# Designing an antibody Fv against a Planctomycetota cupin

This site on a cupin from Planctomycetota poses a mixed chemical problem. Its strands present hydrophobic side chains that need covering, while lysines and polar loops call for charge partners and hydrogen bonds. All structures and binding changes described here are computed, not measured.

Target sequence: MLSRTIYQDDQVKAVIFGFGQGQELSEHTASKPAMLFFVKGEASVGLGDDKKDAQAGSWVHMPAGLKHSIKAKTPVVMLLTLLK

Starting design: VH: DVQLQESGPSLVKPSQTLSLTCSVTGDSVSKGMWSWIRKFPGNRLEYMGYVNKKGKASYNPSLKSRISITRDTSKNQYYLDLNSVTTEDTATYYCANYDLDYWGQGTLVTVSA VL: DIVLTQSPATLSVTPGNSVSLSCRASQSVAFYLHWYQQKSHESPRLLIKFLDERASGIPSRFSGSGSGTDFTLSINSVETEDFGMYFCQQSASLVYTFGGGTKLEIK

In silico complex, binder last:
Amino acid sequence: MLSRTIYQDDQVKAVIFGFGQGQELSEHTASKPAMLFFVKGEASVGLGDDKKDAQAGSWVHMPAGLKHSIKAKTPVVMLLTLLK
Amino acid sequence: DVQLQESGPSLVKPSQTLSLTCSVTGDSVSKGMWSWIRKFPGNRLEYMGYVNKKGKASYNPSLKSRISITRDTSKNQYYLDLNSVTTEDTATYYCANYDLDYWGQGTLVTVSA
Amino acid sequence: DIVLTQSPATLSVTPGNSVSLSCRASQSVAFYLHWYQQKSHESPRLLIKFLDERASGIPSRFSGSGSGTDFTLSINSVETEDFGMYFCQQSASLVYTFGGGTKLEIK
């Protein structure tokens, strides 16, 4: 799993993630809201007690304090936008 | 200008409950998420757990069911209770916000007979 | 748990020289790595958050870099006020964990 910041200012941080098949970002939380946008691939997304499938074109909103996780089913490219 | 300050006993006997209070000023306890961290002799830091905006806590599994983190929004305080302490619980205890960018001054708690 | 291994354990430096402190994670933490300074009898002070973002009020001589599992805190032209303990911390996975620390001391 790789990540790279592609944009940052006082209001937002944008990070591109690359996952290999089966790689995951384990459960954690953030104090600020975030959004995920799946550029390529398929993943399972944990959102609190819910699990949802995501694919290219999927957009996910995560409120502040929501526990979340991502597990790649295929190779995945995902954009994270973290609010400040 | 968030400020946090720990208070409580500096000496606790083995098998007793260690109880600490964090007083928060400059922000509302109900609107944030709040952590407890401890630093052992020898500079090892351990994240103990946090309480979320709904008052629900999450804990380090290494502390099992010995730990409780609670809050009182009317007093703008949150609390640490650690049951059944041993000398291995001797540490400096810190309260901090969830992002760990605002820390209390720390309070040394010694567990000794 | 994600283990963070810091090296060296102790680093002696003459003020004015530059140093690099290493933090290695047992698995990828992406950009969720943070750096703290702790001087004697003080609380930890956040220096760098999210890999490379300086916290408010932190001098530009501090910078963070790295990727995935290998991270570096760089201090250009060390000043006498900089000596103390430095810790890395990950927030990629609960439970959050800290490195064992690097002591920066004056030579």
């Amino acid at each position: 799993m790789l990540s790279r910041t592609i944009y940052q200012d006082d209001q937002v941080k944008a990070v591109i993630f690359g996952f290999g098949q089966g790689q995951e970002l384990s459960e954690h939380t953030a104090s600020k809201p975030a959004m995920l946008f799946f550029v390529k691939g398929e993943a399972s997304v944990g959102l609190g007690d819910d699990k949802k499938d995501a694919q290219a074109g999927s957009w996910v909103h995560m409120p502040a304090g929501l526990k979340h996780s991502i597990k790649a089913k295929t190779p995945v490219v995902m954009l994270l936008t973290l609010l400040k | 200008d968030v400020q946090l300050q720990e208070s409580g006993p500096s000496l606790v006997k083995p098998s007793q409950t260690l109880s600490l209070t964090c007083s928060v000023t400059g922000d509302s306890v109900s609107k944030g998420m709040w952590s407890w961290i401890r630093k052992f002799p020898g500079n090892r830091l351990e994240y103990m757990g946090y309480v979320n905006k709904k008052g629900k806590a999450s804990y380090n599994p290494s502390l099992k069911s010995r730990i409780s983190i609670t809050r009182d929004t009317s007093k703008n305080q949150y609390y640490l209770d650690l049951n059944s302490v041993t000398t291995e619980d001797t540490a400096t205890y810190y309260c901090a916000n969830y992002d760990l960018d605002y820390w209390g001054q720390g309070t040394l708690v010694t567990v000794s007979a | 748990d994600i283990v963070l291994t810091q090296s060296p354990a102790t680093l002696s430096v003459t003020p004015g020289n530059s140093v690099s402190l290493s933090c290695r994670a047992s698995q990828s933490v992406a950009f969720y790595l943070h750096w703290y300074q702790q001087k004697s009898h003080e609380s930890p002070r956040l220096l760098i958050k999210f890999l490379d973002e300086r916290a408010s009020g932190i001098p530009s001589r501090f910078s963070g870099s790295g990727s995935g599992t290998d991270f570096t805190l760089s201090i250009n032209s060390v000043e006498t006020e900089d000596f103390g303990m430095y810790f890395c911390q990950q927030s990629a996975s609960l439970v959050y964990t800290f490195g064992g620390g690097t002591k920066l001391e004056i030579k």

Numbering is sequential along each chain. Each trial mutates the parent, meaning the best design so far.

## Heavy-chain S58T + D101E

For S58T + D101E, the predicted binding verdict is favorable. In CDR-H2, Thr58 keeps serine's hydrogen bond to target Lys67 and also packs against it, plausibly through the added methyl group. CDR-H3 position 101 has no steady target contact either way, and light-chain Phe50 stops packing against target Lys13. Both mutations carry forward, their separate effects unknown.

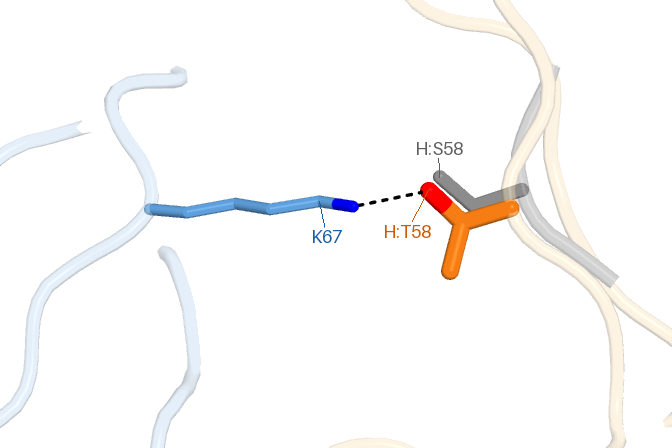
Heavy-chain S58T beside target Lys67, with the old side chain gray, the new one orange and the target blue. Here and below, any dashes link polar atoms that lie close in one sampled model; some don't hold up in repeat predictions, and the text doesn't count them.

## Heavy-chain T58S + light-chain A30D

This pair weakens predicted affinity. Ser58 now only grazes target Lys67. In CDR-L1, Asp30 trades alanine's packing against target Phe17 for contact with target Leu2 and hydrogen bonds to target Ser3. Light-chain Phe50 and Asp52 also lose their polar links to target Lys13. The new bonds apparently do not cover the losses, and the parent stays.

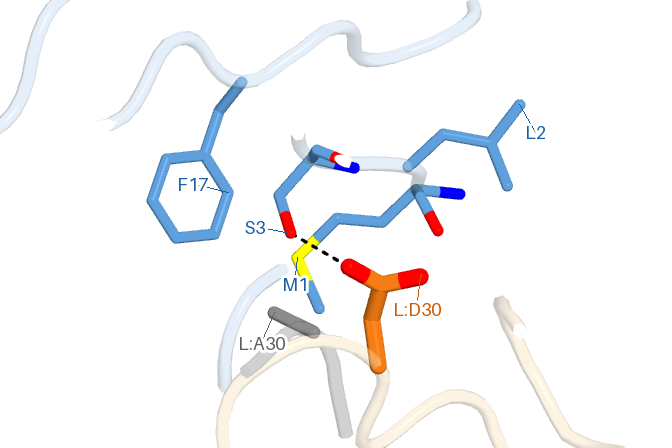
Light-chain A30D with target Met1, Leu2, Ser3 and Phe17.

## Light-chain S28M + E53Q

These mutations are predicted to be strongly affinity-reducing, and the variant cannot be placed reliably. Methionine lacks the hydroxyl with which Ser28 can bond to the backbone of target Met1. Glutamine lacks the charge behind Glu53's salt bridges to target Lys13 and Lys84. Either loss could matter, and neither mutation is kept.

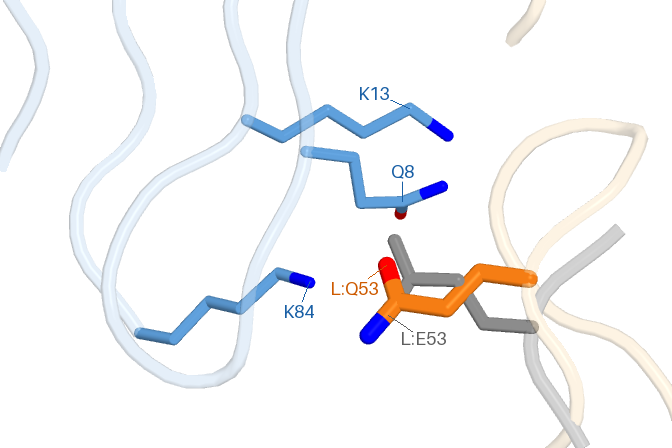
Light-chain E53Q with target Gln8, Lys13 and Lys84.

## Heavy-chain M33N + light-chain Y32E

This variant's modelled binding is far weaker than the parent's, with no dependable bound structure. In the parent, Met33 rests against target Ser31 and Gly65, and Tyr32 covers target Phe17 and Leu25. A short amide and a carboxylate probably replace that packing poorly. Both are dropped.

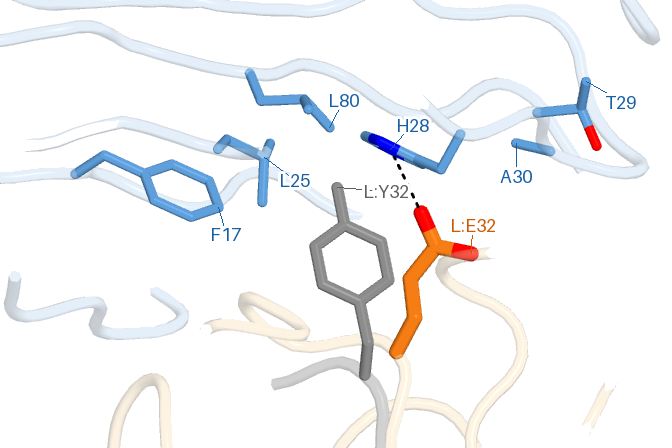
Light-chain Y32E with target residues including Phe17, Leu25 and His28.

## Light-chain F31I + A92N

Against this target, F31I + A92N is computed to be very unfavorable. Phe31 spans target Lys13, Val15, Phe17 and Leu80, whereas the smaller isoleucine retains only Val15. Asn92 loses alanine's backbone hydrogen bond to target His28, and heavy-chain Thr58 releases target Lys67. Lost aromatic coverage is a likely contributor. The parent stays.

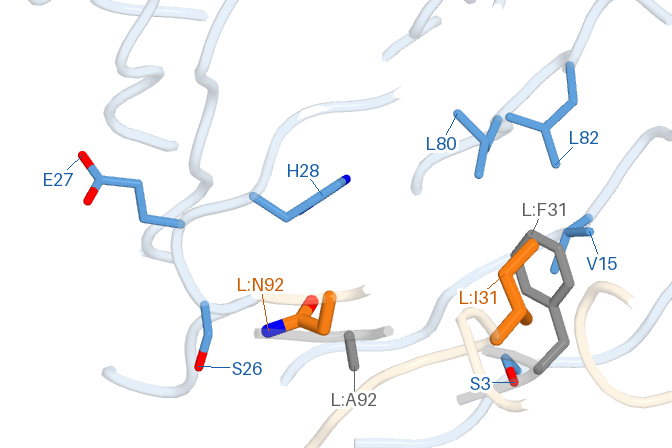
Light-chain F31I + A92N with target residues including Val15, His28 and Leu80.

## Light-chain A30F + S91Y

The predicted verdict on A30F + S91Y is strongly unfavorable. Phe30 reaches more target surface than alanine, including Leu2, Phe19 and Leu25, while Tyr91 only skims target His28 and Thr29. Light-chain Ser28 loses its hydrogen bond to target Met1, so the added bulk may disturb the surrounding fit. Neither mutation is kept.

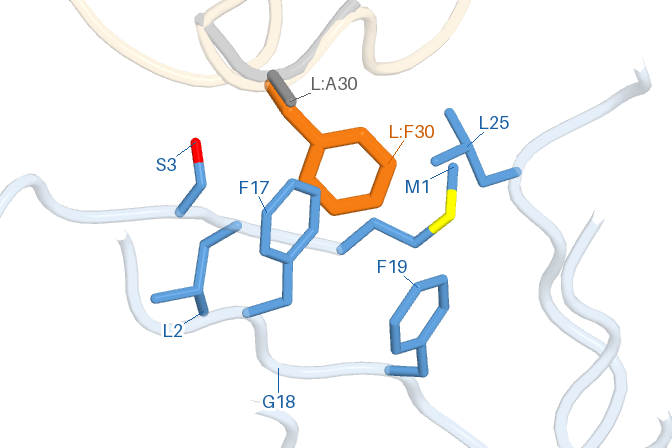
Light-chain A30F with target residues including Met1, Phe17, Phe19 and Leu25.

## Heavy-chain S30A + N52Y

This pair improves predicted affinity. Asn52 in CDR-H2 has no steady partner, but the longer tyrosine bonds to the backbone of target Ala64 and lies against target Gly65. CDR-H1 position 30 makes no lasting contact before or after. The new contacts may help, though the mutations are not tested apart. Both join the parent.

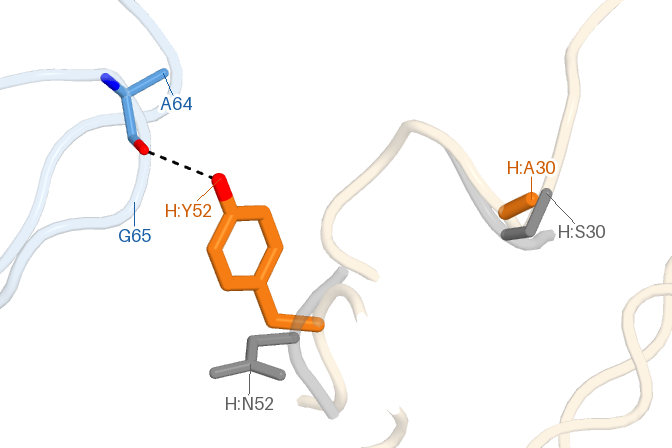
Heavy-chain S30A + N52Y with target Ala64 and Gly65.

## Light-chain L51E + Y96L

These mutations are predicted to be affinity-enhancing. Neither position steadily touches the target in parent or variant, although Tyr96 bonds to target Thr29 in the starting design. Heavy-chain Tyr52 gains packing against target Ala64, but the contacts otherwise leave the gain unexplained. Both carry forward.

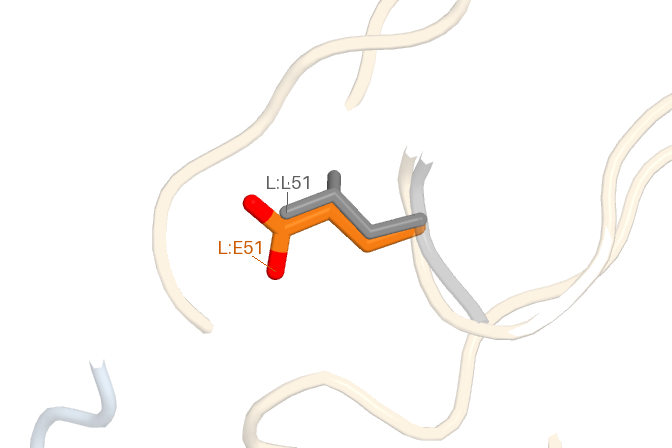
Light-chain L51E, with no target residue near enough to draw.

## Heavy-chain Y52E + K56E + light-chain V95T

This variant's modelled binding is stronger than the parent's. Glu52 gives up tyrosine's contacts with target Ala64 and Gly65, which therefore look dispensable, and the other mutated positions have no steady partners. Contacts do not explain the result, though added negative charge might suit a site bearing lysines. This becomes the parent.

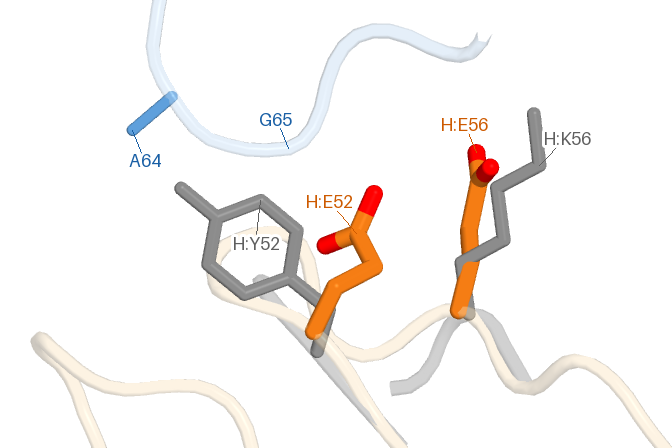
Heavy-chain Y52E + K56E with target Ala64 and Gly65.

## Light-chain F50I + S93Y

Against the cupin, this pair is computed to be very unfavorable, leaving the bound arrangement uncertain. In the parent, Phe50 leans on target Leu82, and Ser93 brushes the target's Ser26–His28 loop. Isoleucine may lose the packing, or tyrosine may crowd the loop. Both are dropped.

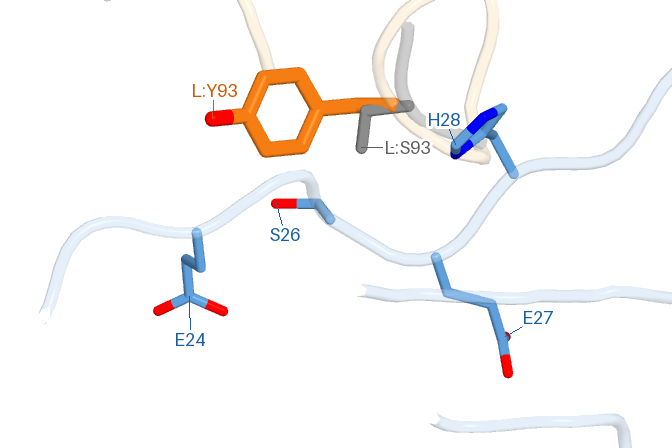
Light-chain S93Y, laid onto the parent's pose, with target Glu24, Ser26, Glu27 and His28.

## Heavy-chain Y50H + Y98D

For Y50H + Y98D, the predicted verdict is strongly unfavorable, and no reliable complex emerges. The parent's Tyr98 packs against target Thr29, while Tyr50 only grazes target Thr29 and Lys67. Replacing the CDR-H3 ring with a short charged group is a plausible cause. The parent stays.

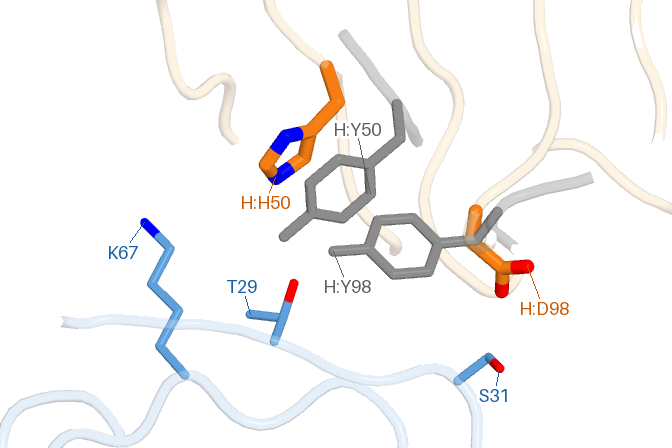
Heavy-chain Y50H + Y98D with target Thr29, Ser31 and Lys67.

## Heavy-chain Y50W + light-chain E53W

This pair greatly weakens predicted affinity. Trp53 lies against target Gln8 and Lys84 but cannot replace glutamate's salt bridges to target Lys13 and Lys84. Trp50 scarcely meets the target, and heavy-chain Thr58 loses its packing against target Lys67. As with E53Q, lost charge pairing is a suspect. Neither mutation is kept.

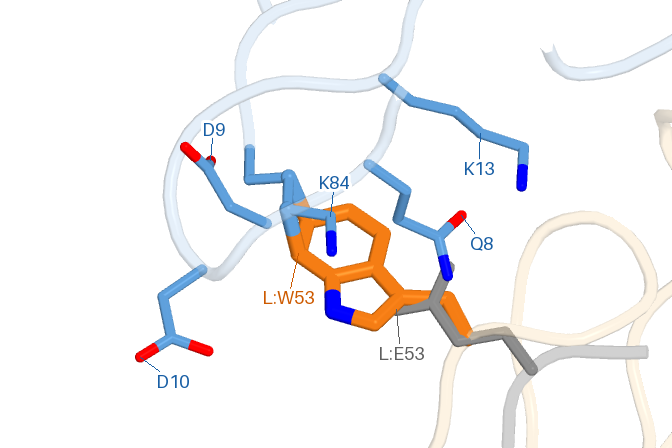
Light-chain E53W with target residues including Gln8, Lys13 and Lys84.

## Heavy-chain D99N + light-chain D52E

These mutations are predicted to be sharply affinity-reducing. Asn99 keeps the hydrogen bond to target Ser31 and adds packing, while Glu52 exchanges a faint contact with target Lys13 for a bond to target Gln8. These local contacts do not explain the drop, but light-chain Tyr32 leaving target Phe17 may contribute. The parent stays.

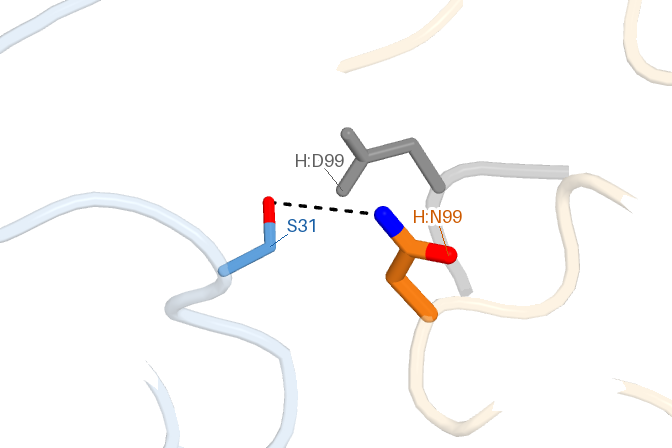
Heavy-chain D99N with target Ser31.

## Light-chain A92M + T95V

This variant's modelled binding is far weaker than the parent's. Met92 packs against target Leu25, which alanine only brushes, while light-chain Tyr32 loses target Phe17 and Leu25. The longer side chain may displace its aromatic neighbor. Position 95 still has no steady partner. Both mutations are dropped.

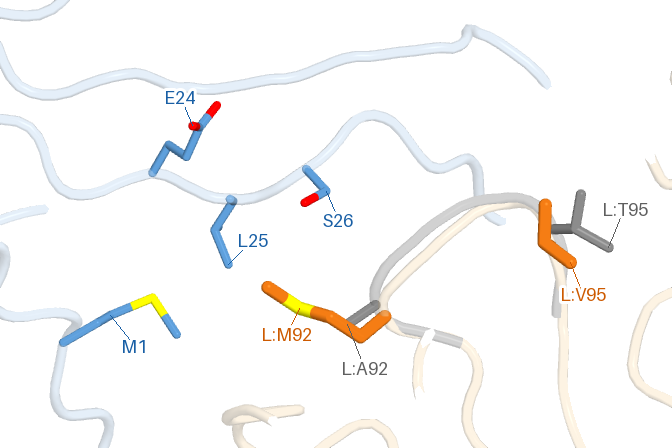
Light-chain A92M + T95V with target Met1, Glu24, Leu25 and Ser26.

## Heavy-chain Y98W + D99T + light-chain A30N

Against this target, the combination is computed to be very unfavorable, with no trustworthy placement. It alters Tyr98 against target Thr29, Asp99 bonded to target Ser31, and Ala30 against target Phe17. Extra bulk, a lost carboxylate or an amide beside a hydrophobic ring could each be responsible. The parent stays.

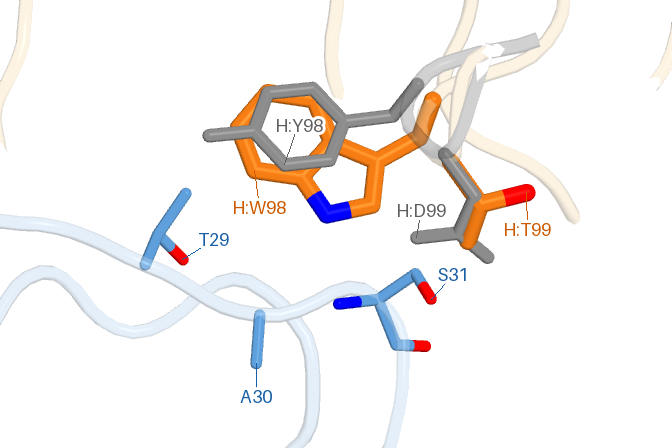
Heavy-chain Y98W + D99T, laid onto the parent's pose, with target Thr29, Ala30 and Ser31.

## Heavy-chain Y50D + light-chain S91Y + S93Y

The predicted verdict here is strongly unfavorable, and the bound structure is unresolved. In the parent, all these positions touch the target only lightly. Each new tyrosine also appears in an earlier weakened variant, suggesting little room near target His28, although Y50D may contribute. None is kept.

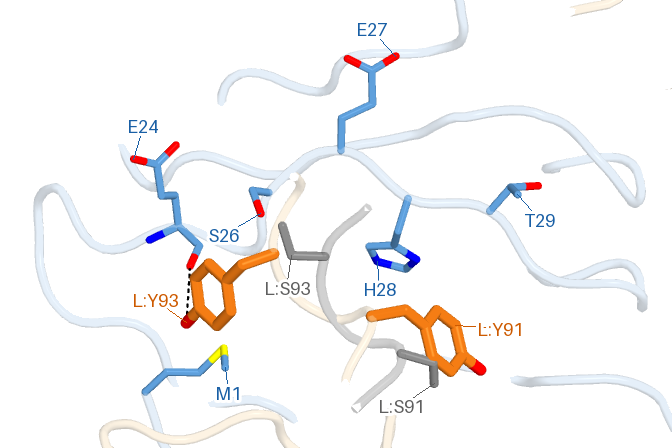
Light-chain S91Y + S93Y with target residues including Ser26, Glu27 and His28.

## Heavy-chain Y50W + K53R

This pair weakens predicted affinity. Trp50 packs against target Thr29 and Lys67, which tyrosine only grazes, and Arg53, like lysine, hardly reaches target Ala64. The contacts do not explain the loss. It is milder than when Y50W accompanies light-chain E53W, which hints that light-chain Glu53 matters. The parent stays.

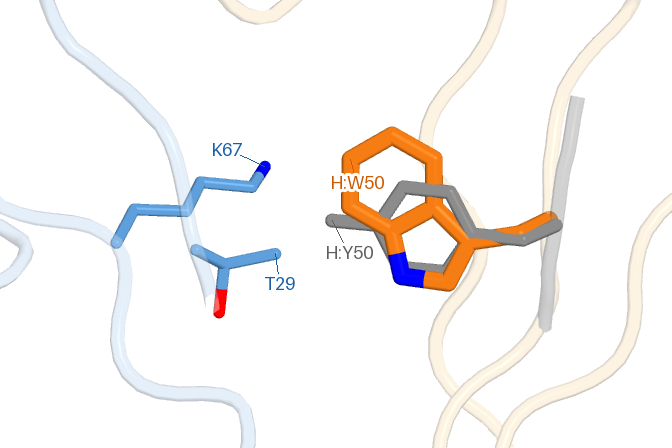
Heavy-chain Y50W with target Thr29 and Lys67.

## Light-chain S91A + A92R

These mutations are predicted to be strongly affinity-reducing. Ala91, like serine, just brushes target His28. Arg92 bonds to the backbone of target Glu24 and packs against target Leu25. As with A92M, however, light-chain Tyr32 loses target Phe17 and Leu25, and light-chain Ser28 loses its bond to target Met1, again suggesting crowding. Both are dropped.

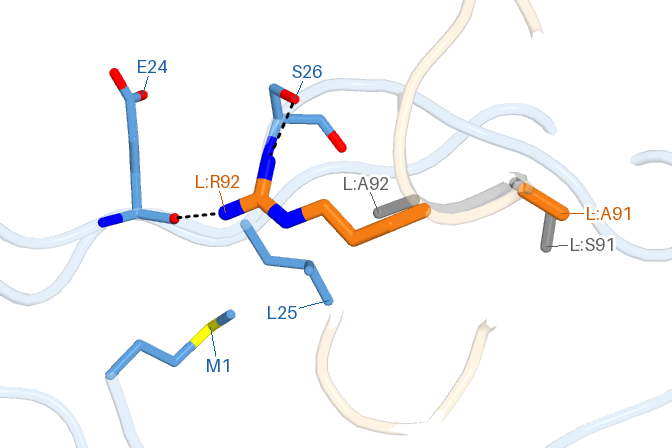
Light-chain S91A + A92R with target Met1, Glu24, Leu25 and Ser26.

## The final design

The best design comes from the ninth trial, with a confidently modelled interface and far better predicted binding than the start. It carries heavy-chain S30A + N52E + K56E + S58T + D101E and light-chain L51E + V95T + Y96L.

Final sequence: VH: DVQLQESGPSLVKPSQTLSLTCSVTGDSVAKGMWSWIRKFPGNRLEYMGYVEKKGEATYNPSLKSRISITRDTSKNQYYLDLNSVTTEDTATYYCANYDLEYWGQGTLVTVSA VL: DIVLTQSPATLSVTPGNSVSLSCRASQSVAFYLHWYQQKSHESPRLLIKFEDERASGIPSRFSGSGSGTDFTLSINSVETEDFGMYFCQQSASLTLTFGGGTKLEIK

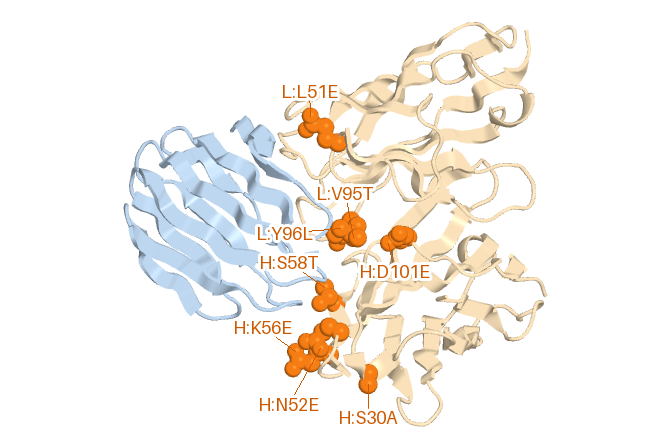
The final complex, with the target pale blue, the binder pale orange and side chains that differ from the start as orange spheres.

## What this target wants

Because mutations always come in groups, these preferences are inferences. The predictions favor light-chain aromatics over the target's hydrophobic strands: Phe31 on target Val15, Phe17 and Leu80, Tyr32 on target Phe17 and Leu25, and Phe50 on target Leu82. Around them, light-chain Glu53 supplies a negative charge for target Lys13 and Lys84, and light-chain Ser28 bonds to target Met1. Light-chain Leu94, never varied, pairs backbones with target Glu27 and packs against target His28 and Lys67.

On the heavy chain, they favor Met33 and Tyr98 for packing against the target's loops, Asp99 for bonding to target Ser31, and Thr58 beside target Lys67. Added glutamates outside direct contact also accompany predicted gains.

The predictions disfavor removing the interface aromatics, neutralizing light-chain Glu53, or enlarging light-chain Ala30 and positions 91–93, where new contacts can come at the expense of existing ones.